Designing an antibody Fv against a response regulator receiver domain

Our target is a response regulator receiver domain-containing protein from Bacillales.

Target sequence: MEKIKVMLVDDNRELLDLMEEYFEDQSDLEVVGKAYNGNECIDFLNETIPDVLVLDIIMPHMDGLAVLSKIKENSKTKSVQVIMLTAFGQEDVTKKAVDLGASYFILKVSVK

Starting Fv, with VH and VL each numbered sequentially: VH: QVQLQQSGAELAKPGASVNLSCKASGYNFLLYLIHWVKQRPGQGLEWIGYIFPYNGGASYNQQFKDKATLTADKSSSTAYMQLSRLTYEDSSVYYCARYNRFVPLLKNPDRVWGTGTTVTVSS VL: DVLMTQIPLSLPVSLGDQASISCRSSQNFLSSILAKFLEWYLQKPGQSPKLLIYKLSDRASGVPDRFSGSGSGTDFTLKISRVEAEDLGVYYCFQLFLGTGTFGSGTKLEIK

Computed backbone of the complex, before any changes:
């Protein structure tokens, strides 16, 4: 049985490790990569194409919207299902992500 | 097996507070959301809110923001809901439920519900 | 605030009938993707609710194929092709969207 290949992108390392533990607990998913910013994400995508990308909107250097735009413009990556991590008060950016081709969004629960 | 064990019935007076507990077992408590739901006798379901036990982050129905407070104790794998300034309208069954995160990726999400805690507000 | 309106509130049937229950969201923000967050629950007397349908049309584990969900935009429908005695109870639509959950008003499926 082929597992769904998931890549995780978030600048919060502890949250990303928790998400990895969660996805590894699911029998039909595997985490094939982690990136802590948009540039690392793009570098990974040059080497490996996941089925699904879980992508934080707000990141240093290259934000999630920029990553999403690059993914959807590239013929090799445009079919990747992108799930955006959003936060309270980010409704405008969430709408932009959907307009750019994000498949879903999930509220990123943060105590900052 | 995954279980949510809810605390026993509460009898309280108007103006008081109660704490309801929801003890999780059979899974990693930190990985899943705990939702809370109200149901008055003979009435429909009302969503109160959820908590993410890993970081204590909570989201509330606006109608319950001044009524309910959600917390979680990682060491005991227990979620709590405090109801404050009780009125007769707070007499209800209160459920906790485990919700999956990232449902769009899941083939077989599940929901595990507690059996409910009855709160009766009476003078 | 978002409302989920269910119609009808009471649905008397004979066993073997088809049943149809409607649910409408008042949410107009990002309404083109609301269906992806729609769930249906059944609550039998004296029991906790049980998940029937998630992501609009996906059946939860153990749910018979006589249950089907559909819809688009803000309008959603649950159908039961041949009602059995075990299907009696109260049906709720539910949506967790932008960190806020909302239950529909409920539809009681009962014998004529």
């Amino acid at each position: 049985m082929e597992k769904i290949k998931v890549m995780l992108v978030d600048d919060n390392r502890e949250l990303l490790d928790l998400m990895e533990e969660y996805f590894e607990d699911q029998s039909d998913l595997e985490v094939v990569g982690k990136a802590y910013n948009g540039n690392e994400c793009i570098d990974f995508l040059n080497e490996t194409i996941p089925d699904v990308l879980v992508l934080d909107i707000i990141m240093p250097h290259m934000d999630g919207l920029a990553v999403l735009s690059k993914i959807k413009e590239n013929s090799k990556t445009k079919s990747v299902q992108v799930i955006m991590l959003t936060a309270f008060g980010q409704e405008d950016v969430t709408k932009k992500a959907v307009d750019l081709g994000a498949s879903y969004f999930i509220l990123k629960v943060s105590v900052k | 097996q995954v279980q949510l064990q809810q605390s026993g019935a509460e009898l309280a007076k108007p103006g008081a507070s109660v704490n309801l507990s929801c003890k999780a077992s059979g899974y990693n408590f930190l990985l899943y959301l705990i939702h809370w739901v109200k149901q008055r006798p003979g009435q429909g379901l009302e969503w109160i809110g959820y908590i993410f036990p890993y970081n204590g982050g909570a989201s509330y129905n606006q109608q319950f923001k001044d009524k309910a407070t959600l917390t979680a104790d990682k060491s005991s794998s227990t979620a709590y809901m405090q109801l404050s300034r009780l009125t007769y309208e707070d007499s209800s069954v209160y459920y906790c439920a485990r919700y999956n995160r990232f449902v769009p990726l899941l083939k077989n999400p599940d929901r595990v519900w507690g059996t409910g805690t009855t709160v009766t507000v009476s003078s | 605030d978002v409302l989920m309106t269910q119609i009808p509130l009471s649905l008397p049937v004979s066993l073997g009938d088809q049943a149809s229950i409607s649910c409408r969201s008042s949410q107009n923000f990002l309404s083109s993707i609301l269906a992806k967050f729609l769930e249906w629950y059944l609550q039998k007397p004296g029991q906790s609710p049980k998940l029937l349908i998630y992501k609009l049309s996906d059946r939860a584990s153990g749910v018979p194929d006589r249950f089907s969900g559909s819809g688009s935009g803000t309008d959603f429908t649950l159908k039961i092709s041949r009602v059995e005695a075990e299907d009696l109870g109260v049906y709720y639509c539910f949506q967790l969207f932008l960190g806020t959950g909302t239950f529909g008003s409920g539809t009681k499926l009962e014998i004529k």

Every complex here is a computed model, and every outcome is predicted rather than measured.

1. We begin with VH L30I+G56D+L105F, and the predicted effect is unfavorable for binding. In the starting design, VH L30 grazes target L18, VH G56 has no stable partner, and VH L105 nestles against target F23, V52 and I83. The mutant cannot be placed reliably. Phenylalanine may crowd that hydrophobic patch, though any of the substitutions could be responsible.

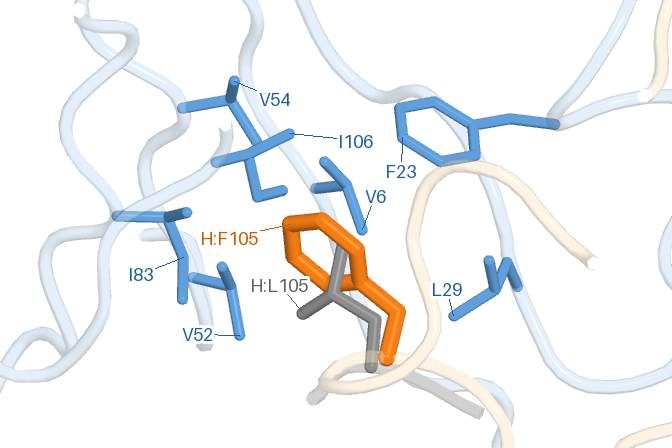
VH L105F near target F23, V52 and I83, with the old side chain gray, the new one orange and target residues blue. In every panel, a dashed line is a polar contact in that particular model; the text goes by what most predictions agree on, which may be fewer bonds.

2. Next comes VH G57D+L105D + VL L30V; predicted affinity falls relative to the current lead, still our starting design. Beforehand, VH G57 brushes target V109 and VL L30 rests on target V98; afterward, the pose is uncertain. Burying a charge in the patch around VH L105 is a plausible cost, but it is not tested alone.

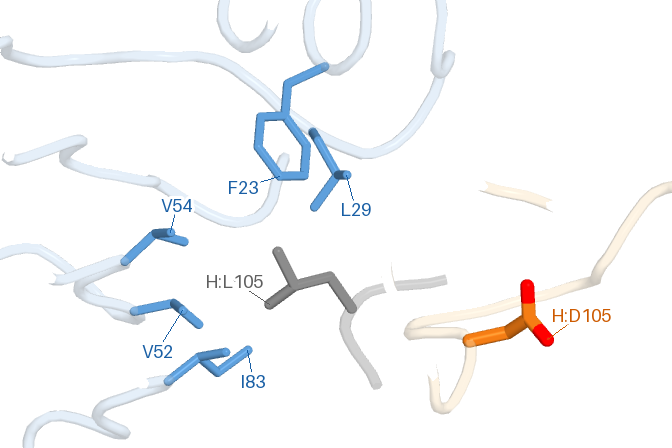
VH L105D, overlaid on the earlier pose, near target F23, V52 and I83.

3. Put simply, VL L98I is expected to leave the binder sticking about as before. Leucine lightly touches target F88, E91 and L107; isoleucine skims target T86, A87, F88, T94 and L107. Elsewhere, VH Y32 loses its hydrogen bond to target Q26. One loose hydrophobic fit seems to replace another, and we keep leucine.

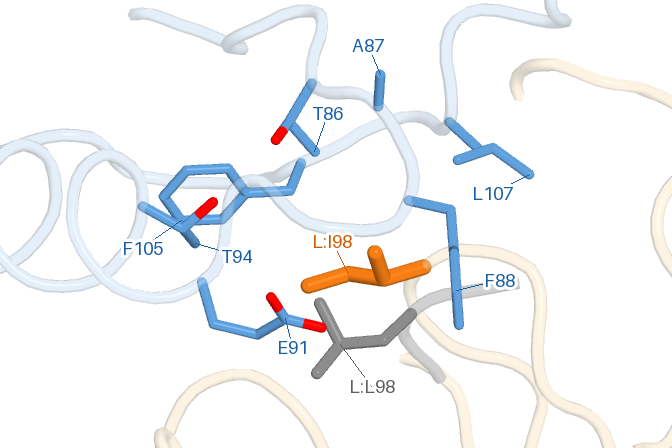
VL L98I near target T86, F88, E91 and L107.

4. With VH L30I+Y32F+P104A, the binder likely ranks below the current lead. Phenylalanine lacks the hydroxyl through which VH Y32 bonds to target D25 and Q26, while alanine removes the proline ring lying against target Y104 and may loosen CDR-H3. No dependable complex emerges, and we cannot separate these effects.

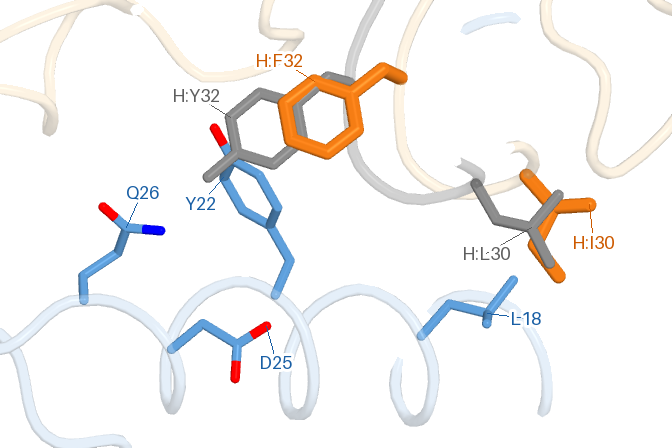
VH L30I+Y32F near target L18, Y22, D25 and Q26.

5. For VH S59W, the computed effect on binding is unfavorable. This CDR-H2 serine sits against target F88, whereas the mutant finds no convincing pose. An aromatic partner for phenylalanine sounds attractive, but tryptophan may simply be too large here.

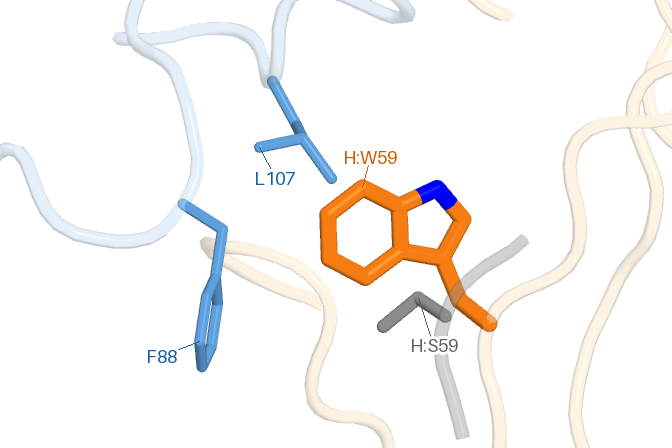
VH S59W beside target F88 and L107.

6. Now take VH Y32F+F102A + VL F29L; modelled affinity decreases relative to the current lead. VH F102 ordinarily lies among target M19, Y22, F23 and I106, and VL F29 meets target E91. The mutant's placement is unresolved. Alanine probably leaves a hydrophobic gap, although the VH Y32 hydroxyl and VL F29 ring disappear too.

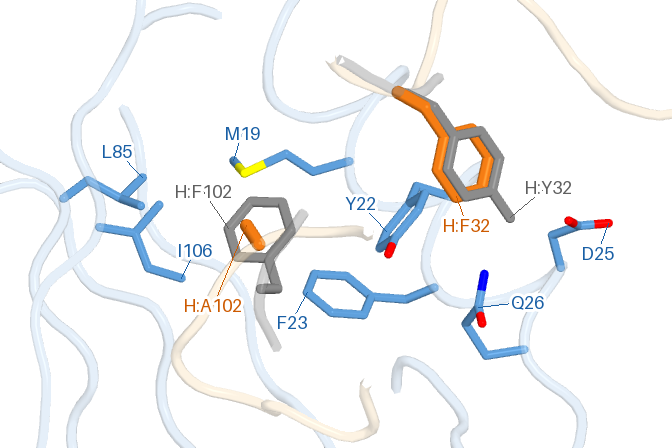
VH Y32F+F102A, overlaid on the earlier pose, near target M19, Y22, F23 and I106.

7. In short, VH N55K is predicted to make the binder stick more tightly. Asparagine hydrogen-bonds to the target V109 backbone and leans on target V111; lysine only brushes target E14, S110 and V111. VH F52 gains contact with target S110, while VH Y32 loses its bond to target Q26. Attraction between lysine and glutamate may help, but the contacts do not clearly explain the gain. This becomes the current lead.

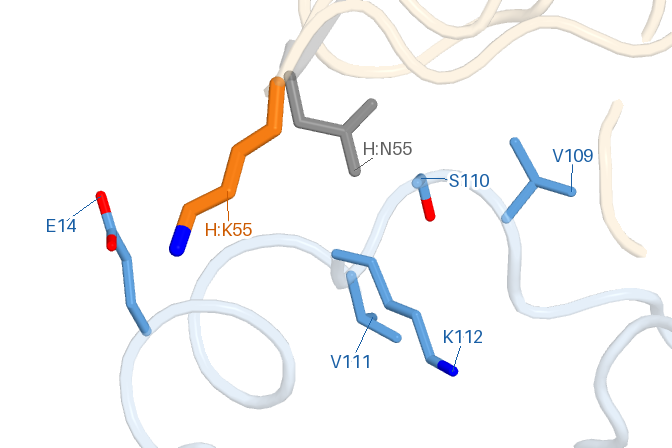
VH N55K near target E14, V109, S110 and V111.

8. With VH N100T, the binder likely ranks far below the current lead. This CDR-H3 asparagine hydrogen-bonds to target Y22, and the mutant has no trustworthy pose. Threonine can also form hydrogen bonds, so the size of the loss in this background is unexplained.

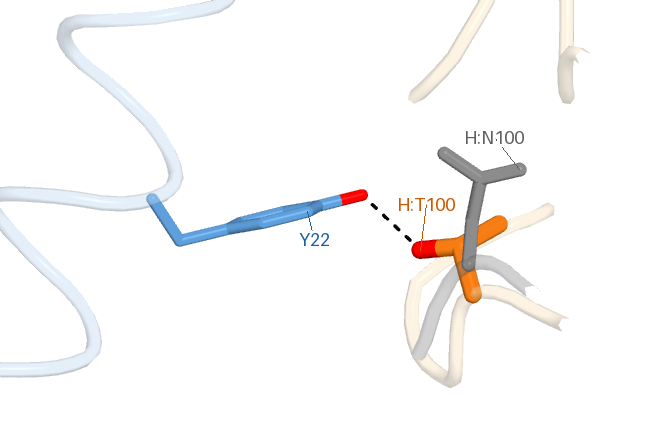
VH N100T beside target Y22.

9. For VL F37Y+A60E+T100H, the predicted effect is strongly favorable. VL Y37 retains contact with target Y104 and adds a hydrogen bond to the target F105 backbone. VL H100 reaches target F88, where threonine had no lasting contact. VL position 60 has no steady partner either way. Nearby contacts shift: VH Y50 gains target L107, for example, and VL L30 loses target V98. The new hydroxyl and ring are plausible contributors, though neither is isolated here. All three substitutions carry forward.

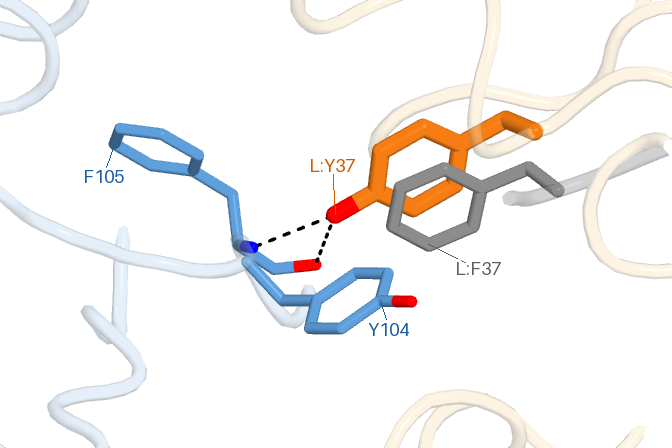
VL F37Y beside target Y104 and F105.

10. We turn to VH Y32F+N100T + VL L96I; computed affinity rises, making this the current lead. Both VH positions still press against target Y22, and threonine preserves asparagine's hydrogen bond. VL position 96 remains without a stable contact, while VH L33 picks up target L107. These small changes do not identify a cause. Notice that VH N100T was very costly in mutant 8, which suggests that its effect depends on the surrounding sequence.

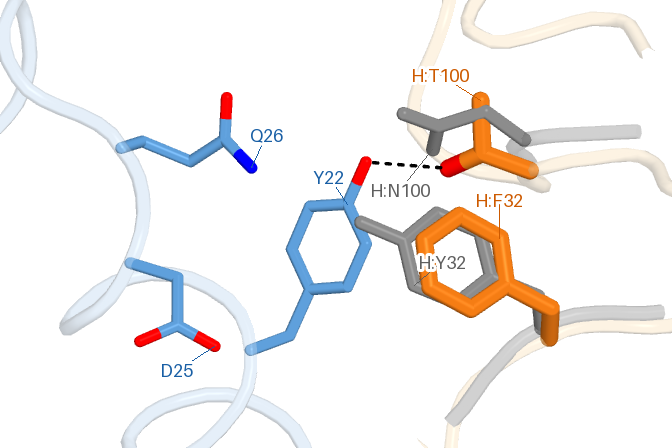
VH Y32F+N100T near target Y22, D25 and Q26.

11. Put simply, VH Y54F+T100N + VL H100T is predicted to make the binder stick far less tightly. VH F54 keeps target E14 and L18 as neighbors, but loses the hydrogen bond to the former and contact with target V111. VH N100 still bonds to target Y22 but no longer packs against it, and VL T100 scarcely reaches target F88. VH N28 and L31 also let go of target E21. Several losses probably add up.

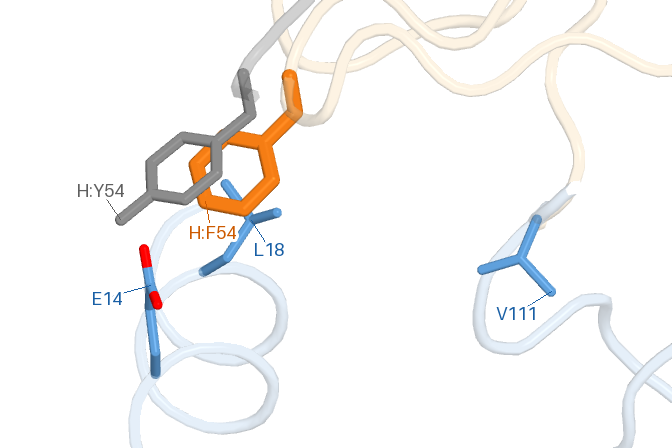
VH Y54F near target E14, L18 and V111.

12. With VH L31N+F32L + VL Y37L, the binder likely ranks far below the current lead. There, VH L31 covers target E21 and Y22, VH F32 also meets target Y22, and VL Y37 engages target Y104 and the F105 backbone. The mutant yields no reliable arrangement. Losing two rings and a hydrogen bond while making a nonpolar contact polar may weaken both patches.

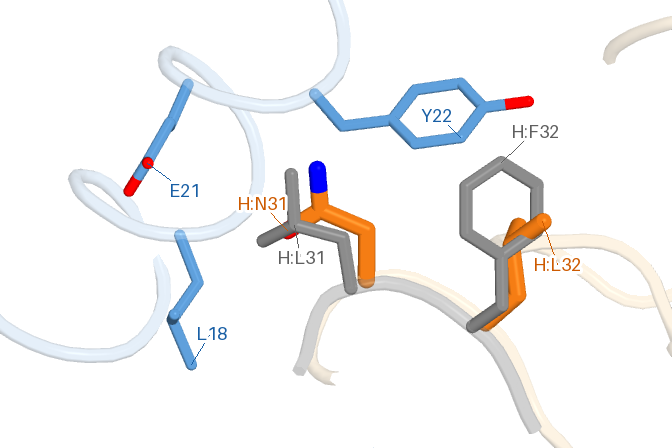
VH L31N+F32L, overlaid on the earlier pose, near target L18, E21 and Y22.

13. For VL H100I, the modelled effect is strongly unfavorable. Histidine lies against target F88; with isoleucine, the binding geometry becomes uncertain. This single substitution shows that the position matters, and suggests that a flat, polar ring fits better than a branched hydrophobic group.

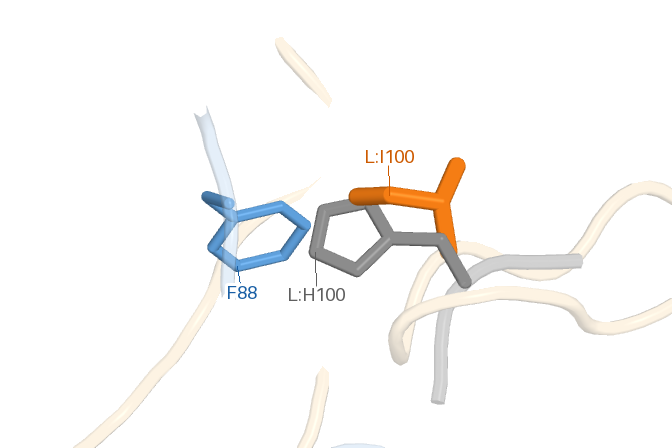
VL H100I beside target F88.

14. Consider VH L31V+F102L + VL F29W; predicted affinity drops sharply relative to the current lead. VH V31 trades target E21 and Y22 for L18. VH L102 keeps target Y22, F23 and I106 but loses M19. VL W29 retains target E91 and K95, yet neighboring VL L30 loses target T94 and K95, and VH P104 loses target I106. Poorer packing on both chains is a reasonable inference, with no single culprit established.

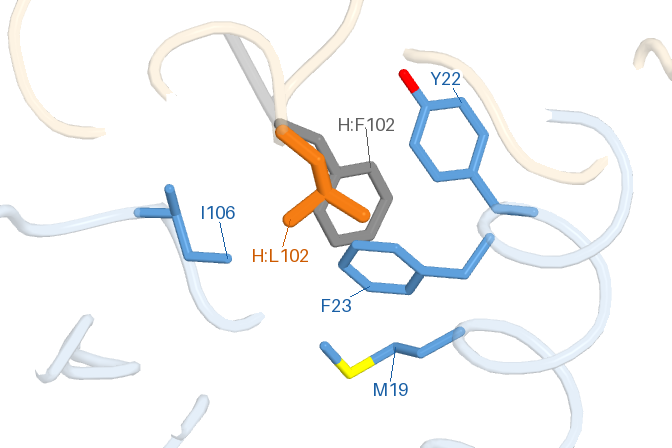
VH F102L among target M19, Y22, F23 and I106.

The best design overall is mutant 10, predicted to bind far better than the start, with a confidently modelled interface. It carries VH Y32F+N55K+N100T and VL F37Y+A60E+L96I+T100H.

Its sequence: VH: QVQLQQSGAELAKPGASVNLSCKASGYNFLLFLIHWVKQRPGQGLEWIGYIFPYKGGASYNQQFKDKATLTADKSSSTAYMQLSRLTYEDSSVYYCARYTRFVPLLKNPDRVWGTGTTVTVSS VL: DVLMTQIPLSLPVSLGDQASISCRSSQNFLSSILAKYLEWYLQKPGQSPKLLIYKLSDRESGVPDRFSGSGSGTDFTLKISRVEAEDLGVYYCFQIFLGHGTFGSGTKLEIK

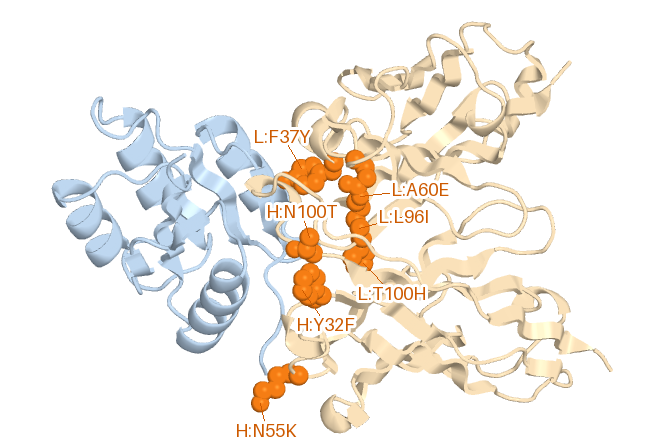
The whole final complex, with the target pale blue, the binder pale orange and side chains that differ from the start as orange spheres.

So what does this target want? The predictions favor a closely fitted hydrophobic center: phenylalanine at VH 102 against target M19, Y22, F23 and I106, and leucine at VH 105 against target F23, V52 and I83. Nonpolar VH L31 and F32 cover target Y22, which also takes a hydrogen bond from a small polar residue at VH 100.

Around that center, they favor lysine at VH 55, histidine at VL 100 against target F88, and tyrosines at VH 54 and VL 37, bonding to target E14 and the F105 backbone respectively. VH R101 and VL K36, never varied, add bonds to the target backbone. The lysine and histidine have support from single substitutions, whereas the tyrosines and hydrophobic center are judged from combined ones.

The predictions argue against shrinking, enlarging or charging the central side chains, removing those two tyrosine hydroxyls, or placing tryptophan at VH 59 or isoleucine at VL 100. They favor threonine at VH 100 only in the company of other substitutions.